# Antibody variants against a UBP-type domain

The starting design is an antibody Fv modelled across the loops and adjoining helices of a UBP-type domain-containing protein. All structures and binding outcomes here come from prediction, and none has been measured.

Target sequence: MKQCTHADALPHPEPEPRSETCPECLAEGTDPVQLRLCLVCGHVGCCDSSPRQHATAHHKETGHPVMRTFEPGENWRWCFVDHVLV

Starting design: VH: EVQLVQSGAEVKKPGESLKISCKGSGYTFTDYWIGWVRQMPGKGLEWMGDIFPDSSYTTYSEKFKVQVTISADKSISTAYLQWSSLKASDTAMYYCARWLNMREPQAGPAYAYWGQGTLVTVSS VL: DIVMTQTPLSLSVTPGQPASISCRSSQSLLGSYGNTYLHWYLQKPGQSPQLLIYKVSNRASGVPDRFSGSGSGTDFTLKISRVEAEDVGVYYCSQFYTGRLTFGQGTKVEIK

Folding the sequences together gives this model.
């Protein structure tokens, strides 16, 4: 069983989402499939099933390790560093 | 007691470079977005962009993204706004501002803490 | 970018009378995820801007209850139930729906 401490090290409580949509998708004229919320800074980015994968790109640029789903009715977090649900 | 203290007024000539600063205190500097807002003489407010100092991740308005550089030095809790070549049309008051709260869902990304402003005058 | 249009651009008010400022966005700010990032700022003469109302209707700390915000979608209103001398200045609405902020043009409020 792989341990992940990145979620435990997150600031409390989670950050306010900075937008209601993916800003990069809006700027590029693309449509996100689903959205994700960065739990360090509140960046909202499109999921990996979207053409531009902006949530993963945000992780690669910032090193911010944990995101959650930003879809209504869903309740899960993902650690990009350890590749596990947290 | 959150404070944002900006560098002093500048008088410059067209073509010169400039870097103005915004020092944050009374909070964990790396945990909050810092934005920059321009106000030309007698005009309204214009958002230029912002930065998350932890990672130096920046977002720019389309108008300003090729005109200025936003940066931060987290070791001294300071954000910067920088021009490589000033124009007379850059004459304005420049404010830095911080979100009210990163972690209160009701607050959202609203600027509650503002620096005192830095007047930049660019003239021949 | 979302354009924020304020009306009126200038307003002269007798002290003690109400004032109302309208803000219209070029597209809906109604959030699918429960947020409407429509904020109001006041810039008093010679001062930095200050946050007045956030998320349509929430007063920032220290803001008197004579200030109220309302609206949804594309149409938003700031009301001052009784204007006082300290309320003079320029009022700005703004949106952060897109993650890139835009301000309205400003409404200058003066005392007659």
């Amino acid at each position: 069983m792989k341990q992940c401490t990145h979620a435990d090290a997150l600031p409390h409580p989670e950050p306010e989402p900075r937008s209601e949509t993916c800003p990069e998708c809006l700027a590029e004229g693309t449509d996100p499939v689903q959205l994700r919320l960065c739990l360090v800074c509140g960046h909202v980015g499109c999921c990996d099933s979207s053409p531009r994968q902006h949530a993963t790109a945000h992780h690669k640029e910032t090193g911010h390790p944990v995101m959650r789903t930003f879809e209504p009715g869903e309740n899960w977090r993902w650690c990009f560093v350890d590749h596990v649900l947290v | 007691e959150v404070q944002l203290v900006q560098s002093g007024a500048e008088v410059k000539k067209p073509g010169e470079s400039l870097k103005i600063s915004c020092k944050g205190s009374g909070y964990t500097f790396t945990d909050y977005w810092i934005g920059w807002v321009r106000q030309m003489p007698g005009k309204g407010l214009e958002w230029m962009g912002d930065i998350f100092p932890d990672s130096s991740y920046t977002t720019y308005s389309e108008k300003f993204k090729v005109q200025v550089t936003i940066s931060a030095d987290k070791s001294i809790s300071t954000a910067y706004l920088q021009w490589s070549s000033l124009k007379a049309s850059d004459t304005a008051m420049y404010y830095c501002a911080r979100w009210l709260n990163m972690r209160e869902p009701q607050a959202g990304p609203a600027y509650a803490y503002w620096g005192q402003g830095t007047l930049v005058t660019v003239s021949s | 970018d979302i354009v924020m249009t304020q009306t009126p651009l200038s307003l002269s008010v007798t002290p003690g009378q109400p004032a109302s400022i309208s803000c219209r966005s070029s597209q809906s700010l109604l959030g699918s995820y429960g947020n409407t990032y429509l904020h109001w700022y006041l810039q008093k003469p010679g001062q930095s801007p200050q946050l007045l109302i956030y998320k349509v209707s929430n007063r920032a700390s220290g803001v008197p209850d004579r200030f109220s915000g309302s609206g949804s979608g594309t149409d938003f209103t700031l009301k001052i139930s009784r204007v006082e001398a300290e309320d003079v200045g320029v009022y700005y609405c703004s949106q952060f729906y897109t993650g890139r902020l835009t301000f309205g043009q400003g409404t200058k409020v003066e005392i007659k």

Binder residues carry H: for the heavy chain or L: for the light, and target residues have no prefix. Numbering is sequential along each chain.

The target's Arg18 sits between the two chains, forming a salt bridge with H:Asp50 amid H:Trp33, H:Trp99, H:Pro109, L:Tyr37 and L:Phe96. CDR-H3 follows the proline-rich stretch from Pro11 to Glu16. CDR-H2 covers Cys41, His64 and the helix bearing Thr62, while CDR-L1 gathers around Glu20. This is the first working design, and each variant is compared with the working design it comes from.

## The heavy-chain loops and the Arg18 pocket

H:Trp33Ala/H:Arg103Lys appears strongly detrimental to predicted binding. In the working design, the tryptophan rests against Arg18 and hydrogen-bonds to the Cys41 backbone, while the arginine lies along Pro11 to Pro15 and bonds to the Pro13 backbone. The variant has no reliable pose. Alanine removes the ring and lysine keeps the charge without the guanidinium group, so either could be responsible.

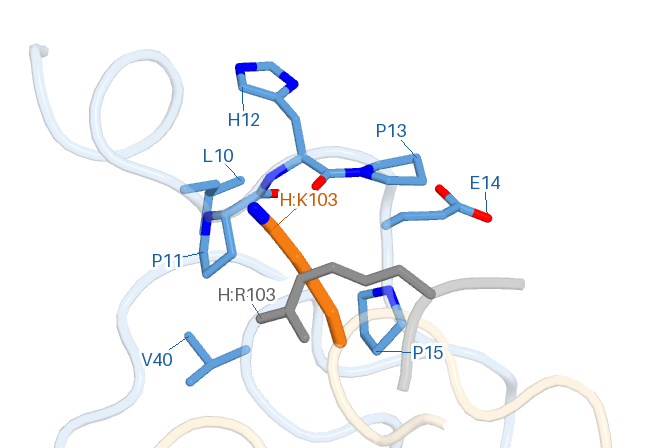
H:Arg103Lys is overlaid on the earlier pose beside Pro11 to Pro15, with the old side chain gray, the new one orange and target residues blue. Each close-up shows one of several predicted models, with close polar atoms joined by dashes; the text goes by what most predictions agree on, which may be fewer bonds.

H:Asp54Tyr on the binder: predicted binding is down against the working design. The aspartate hydrogen-bonds to His64, and the tyrosine's placement is uncertain. A bulky ring may fit poorly where a short polar group meets the histidine.

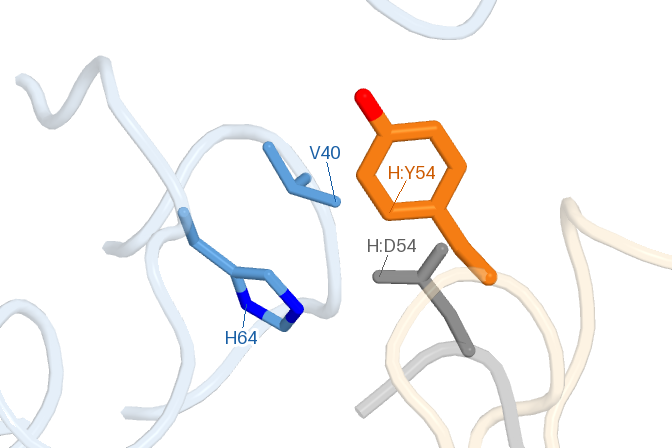
H:Asp54Tyr is shown with Val40 and His64.

Put simply, L:Phe96Trp is predicted to make the binder hold the target far less tightly. The phenylalanine lies against Arg18, and no dependable arrangement emerges with tryptophan. The larger indole probably crowds this pocket.

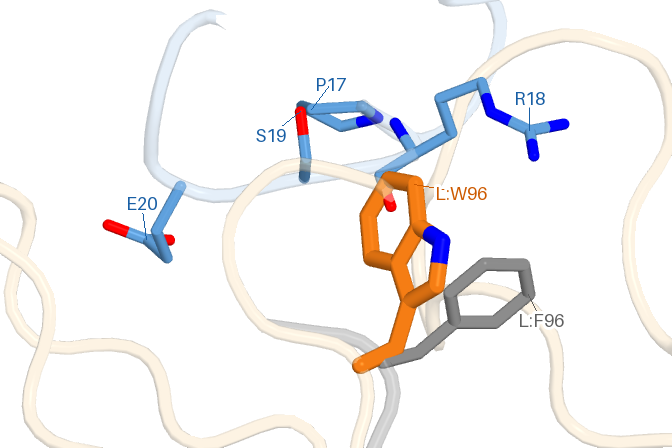
L:Phe96Trp is overlaid on the earlier pose near Pro17 to Glu20.

After H:Trp33Leu/H:Met102Gly, computed affinity is much lower. Both original side chains touch Cys41, and the methionine's backbone pairs with that of Glu16. The new contacts are unresolved. Leucine cannot supply the indole's hydrogen bond and glycine may loosen CDR-H3, but their effects cannot be separated.

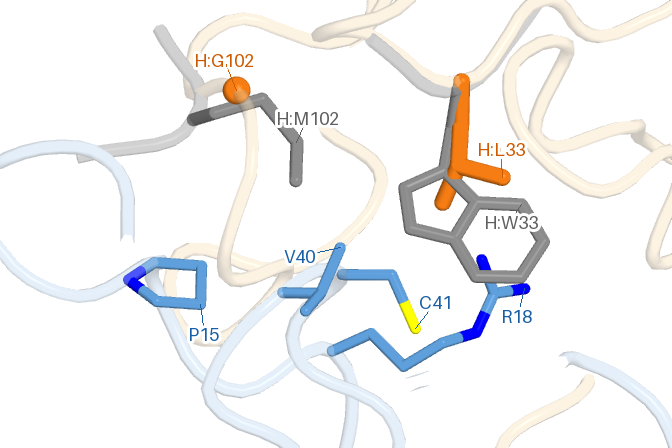
H:Trp33Leu/H:Met102Gly is overlaid on the earlier pose with Pro15, Arg18, Val40 and Cys41.

## The helices and the Cys41 patch

For H:Tyr57Phe/L:Arg100Leu, we'd expect stronger binding than the working design's. Phenylalanine gives up the tyrosine's hydrogen bond to Glu24 but stays against His43, His58, Glu61 and Thr62. Leucine trades the arginine's bond to the Pro23 backbone for nonpolar contact with Pro23 and Leu26. Elsewhere, H:Phe52 loses touch with Val40, and H:Arg103 with Glu14. Hydrophobic packing may suit these helical surfaces, though neither edit is tested alone. Both are carried forward.

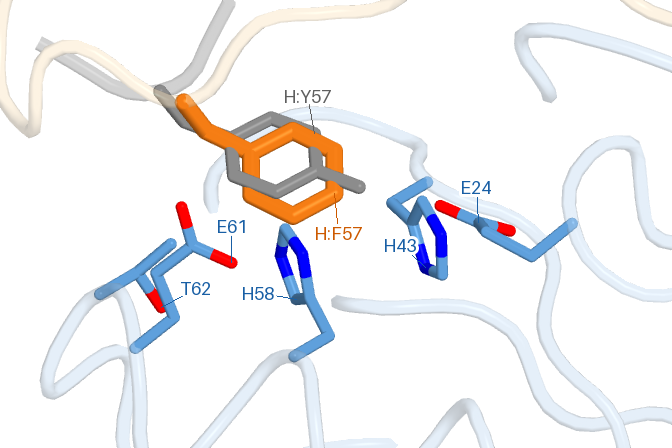
H:Tyr57Phe is shown among Glu24, His43, His58, Glu61 and Thr62.

With variant H:Phe52Val/H:Glu104Tyr, modelled affinity falls sharply relative to the new working design. The phenylalanine covers Cys41 and His64, whereas the glutamate only grazes Glu16. The variant cannot be placed with confidence. Valine may be too short to cover the patch, although the added tyrosine could also interfere.

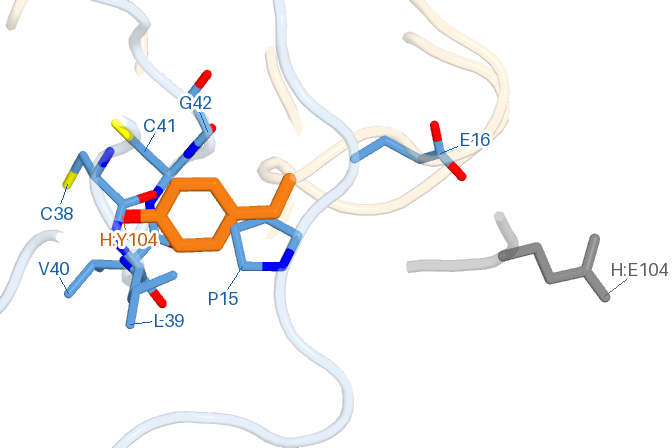
H:Glu104Tyr is overlaid on the earlier pose near Pro15, Glu16 and Cys38 to Gly42.

## From Arg18 to Leu26

L:Tyr97Leu appears very harmful to predicted binding. The tyrosine lies against Glu20, and their backbones share a hydrogen bond. Leucine could in principle keep that bond, yet it yields no trustworthy pose, suggesting that the ring helps seat this loop.

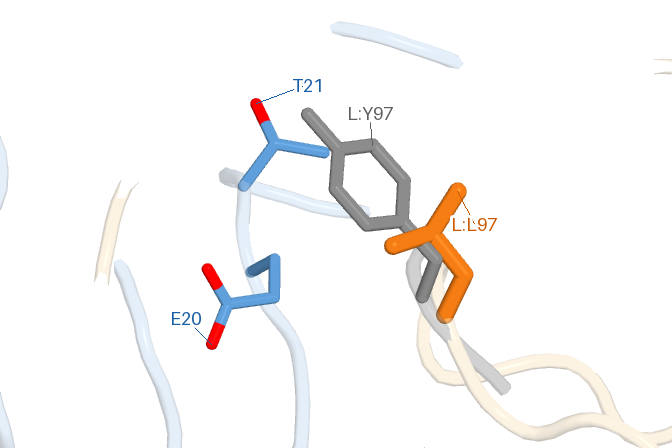
L:Tyr97Leu is shown with Glu20 and Thr21.

H:Asp50Trp on the binder: computed binding is far down. The aspartate pairs with the positive charge of Arg18, and the complex is poorly defined without it. Tryptophan likely leaves that charge unpartnered while crowding the pocket.

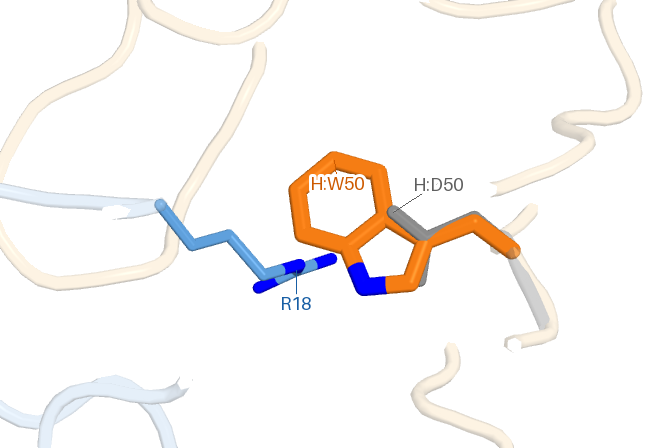
H:Asp50Trp is overlaid on the earlier pose beside Arg18.

In short, H:Thr59Ser is expected to make the binder stick much less tightly. The threonine only brushes Arg18, and serine lacks just a methyl group, yet the pose becomes uncertain. The contacts do not explain so large a loss.

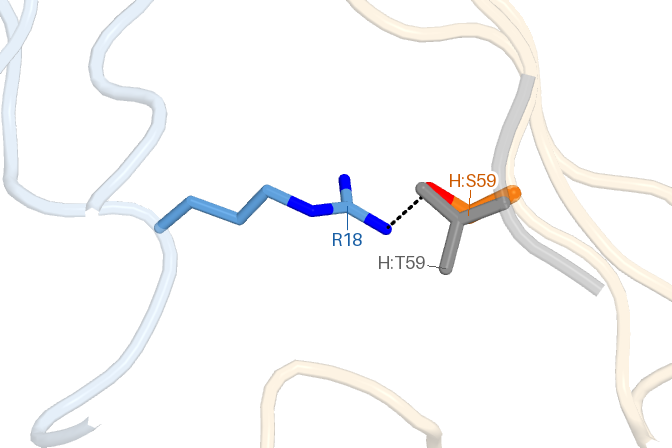
H:Thr59Ser is shown with Arg18.

After L:Thr98Leu, predicted affinity is far lower. The threonine rests on Leu26, and the replacement has no well-defined position. Although leucine is chemically suited to that neighbor, it may be too long for the space.

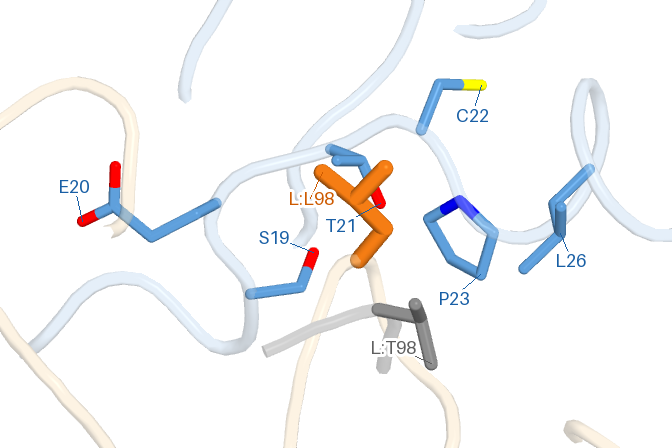
L:Thr98Leu is overlaid on the earlier pose near Ser19 to Pro23 and Leu26.

## The proline-rich stretch and its neighbors

For H:Arg103Phe/L:Gly99Gln, we'd expect much weaker binding. In the working design, the arginine lies on Pro11, Pro13 and Pro15 and bonds to the backbones of Pro13 and Val40. The glycine's backbone bonds to Arg18. No clear pose shows what replaces these contacts. A phenyl ring cannot donate hydrogen bonds, and glutamine may strain or crowd CDR-L3, so both edits are suspect.

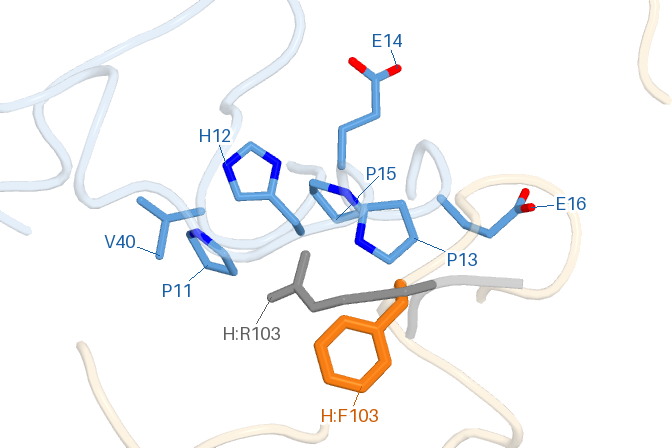
H:Arg103Phe is overlaid on the earlier pose with Pro11 to Glu16 and Val40.

With variant H:Asp50Tyr, modelled affinity is greatly decreased. Tyrosine cannot form the salt bridge to Arg18, and its own contacts are uncertain. As with tryptophan, lost charge and added bulk are both plausible causes.

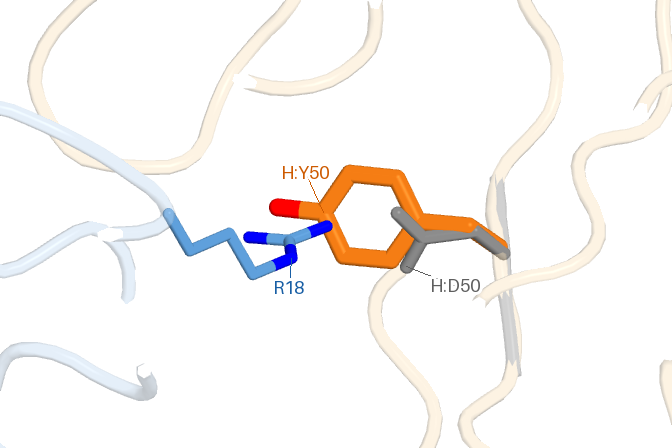
H:Asp50Tyr is overlaid on the earlier pose beside Arg18.

H:Ser55Leu/H:Arg103Val appears highly detrimental in the prediction. The small serine touches Thr62, while the long arginine spans the prolines. The variant finds no convincing fit, perhaps because leucine crowds the helix, valine falls short of the target backbone, or both.

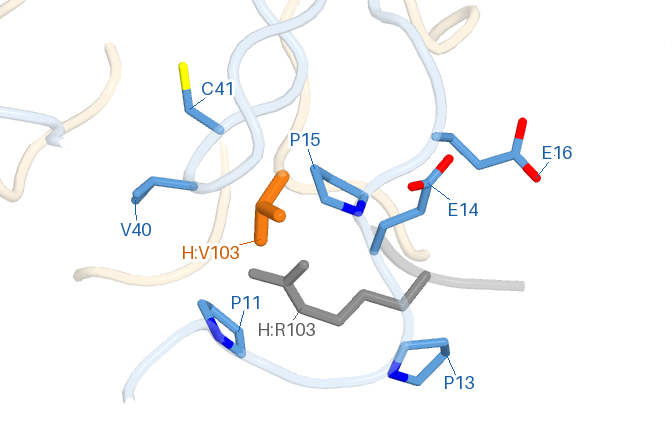
H:Arg103Val is overlaid on the earlier pose near Pro11, Pro13, Pro15 and Val40.

H:Arg103Glu/L:Tyr97Phe on the binder: expected binding is far below the working design's. The new interface is unresolved. Glutamate cannot replace the arginine as a donor to Pro13 and Val40, and it may be repelled by Glu14 and Glu16. Phenylalanine retains a ring to set against Glu20, but its missing hydroxyl could also matter.

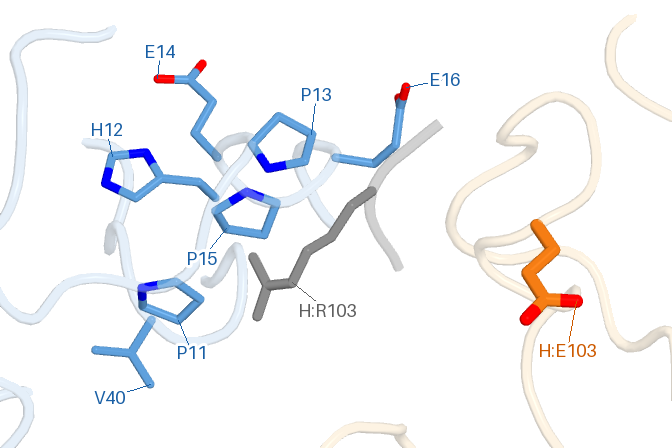
H:Arg103Glu is overlaid on the earlier pose with Pro11 to Glu16 and Val40.

## Around Cys41, Glu20 and Arg18

Put simply, H:Phe52Trp is predicted to make the binder stick more tightly. Tryptophan keeps the contacts with Cys41 and His64 and also reaches Val40, while H:Asp54 loses its hydrogen bond to His64. The broader ring probably covers this patch well enough to outweigh that loss. The edit joins the working design.

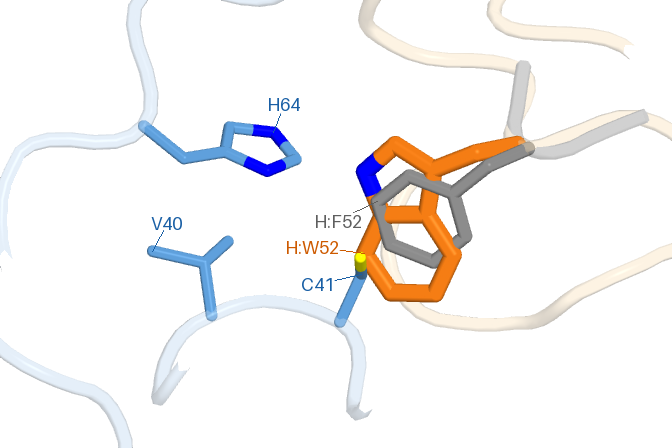
H:Phe52Trp is shown with Val40, Cys41 and His64.

After H:Arg103Ile/L:Asn35Arg, computed affinity is much lower. Isoleucine's side chain cannot reproduce the bonds to Pro13 and Val40. The asparagine holds Glu20 through both backbone and side chain, and an arginine there may be too long despite its complementary charge. With paired edits and an uncertain pose, the cause stays open.

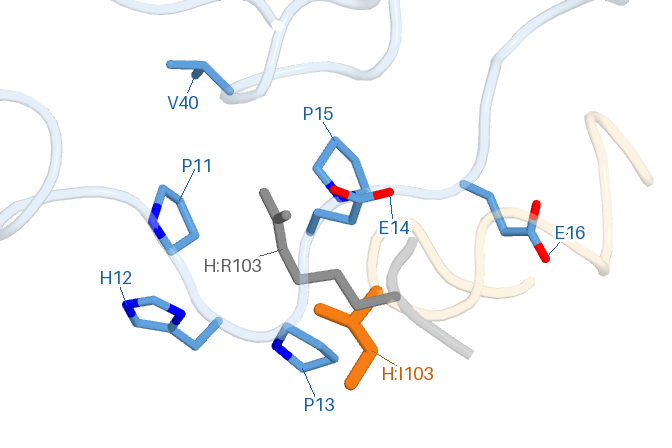
H:Arg103Ile is overlaid on the earlier pose with Pro11 to Glu16 and Val40.

For L:Phe96Asn, we'd expect stronger binding than the working design's. Ring packing against Arg18 gives way to a hydrogen bond with its backbone. H:Glu62 now touches Ala27, L:Ser32 gains a bond to Glu20, and L:Tyr33 bonds to the Glu71 backbone. In exchange, Glu20 loses its bond to the L:Tyr33 backbone, along with the side-chain bond and packing from L:Asn35. Given the earlier tryptophan result, a compact polar group seems to suit this position better than a large ring. The edit is kept.

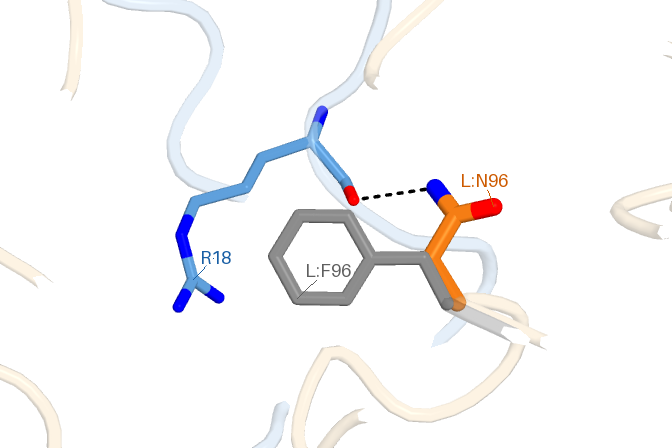
L:Phe96Asn is shown with Arg18.

## The whole interface

The best design overall carries H:Phe52Trp/H:Tyr57Phe/L:Phe96Asn/L:Arg100Leu. It is predicted to bind far better than the start, and its interface is modelled with confidence.

Final design: VH: EVQLVQSGAEVKKPGESLKISCKGSGYTFTDYWIGWVRQMPGKGLEWMGDIWPDSSFTTYSEKFKVQVTISADKSISTAYLQWSSLKASDTAMYYCARWLNMREPQAGPAYAYWGQGTLVTVSS VL: DIVMTQTPLSLSVTPGQPASISCRSSQSLLGSYGNTYLHWYLQKPGQSPQLLIYKVSNRASGVPDRFSGSGSGTDFTLKISRVEAEDVGVYYCSQNYTGLLTFGQGTKVEIK

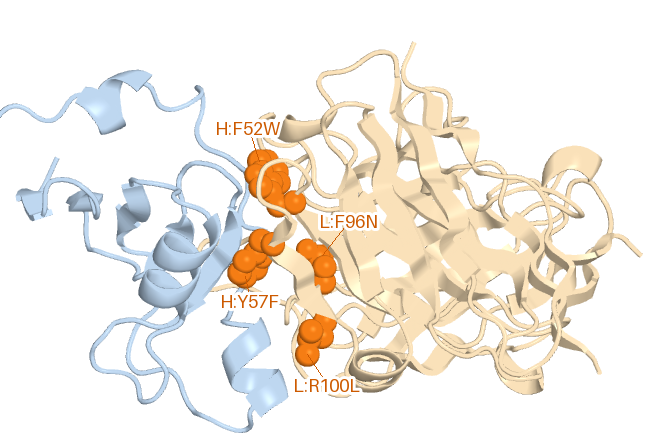
The final complex shows the target in pale blue and the binder in pale orange, with side chains that differ from the start as orange spheres.

The predictions favor a binder that meets Arg18 with a small acid at H:Asp50, surrounds it with H:Trp33 and H:Trp99, and bonds to its backbone through L:Asn96 and L:Gly99. They favor a broad aromatic at H:Trp52 over Cys41 and His64, and tyrosine over leucine at L:Tyr97 beside Glu20. Against the helices, they prefer nonpolar H:Phe57 and L:Leu100, judged as a pair.

Along the prolines, the long hydrogen-bond donor H:Arg103 looks worth keeping. Every variant replacing it fares much worse, though each also carries a second edit. The predictions disfavor large rings in place of H:Asp50, H:Asp54 or L:Asn96, leucine in place of L:Thr98, and even the trimming of H:Thr59 to serine.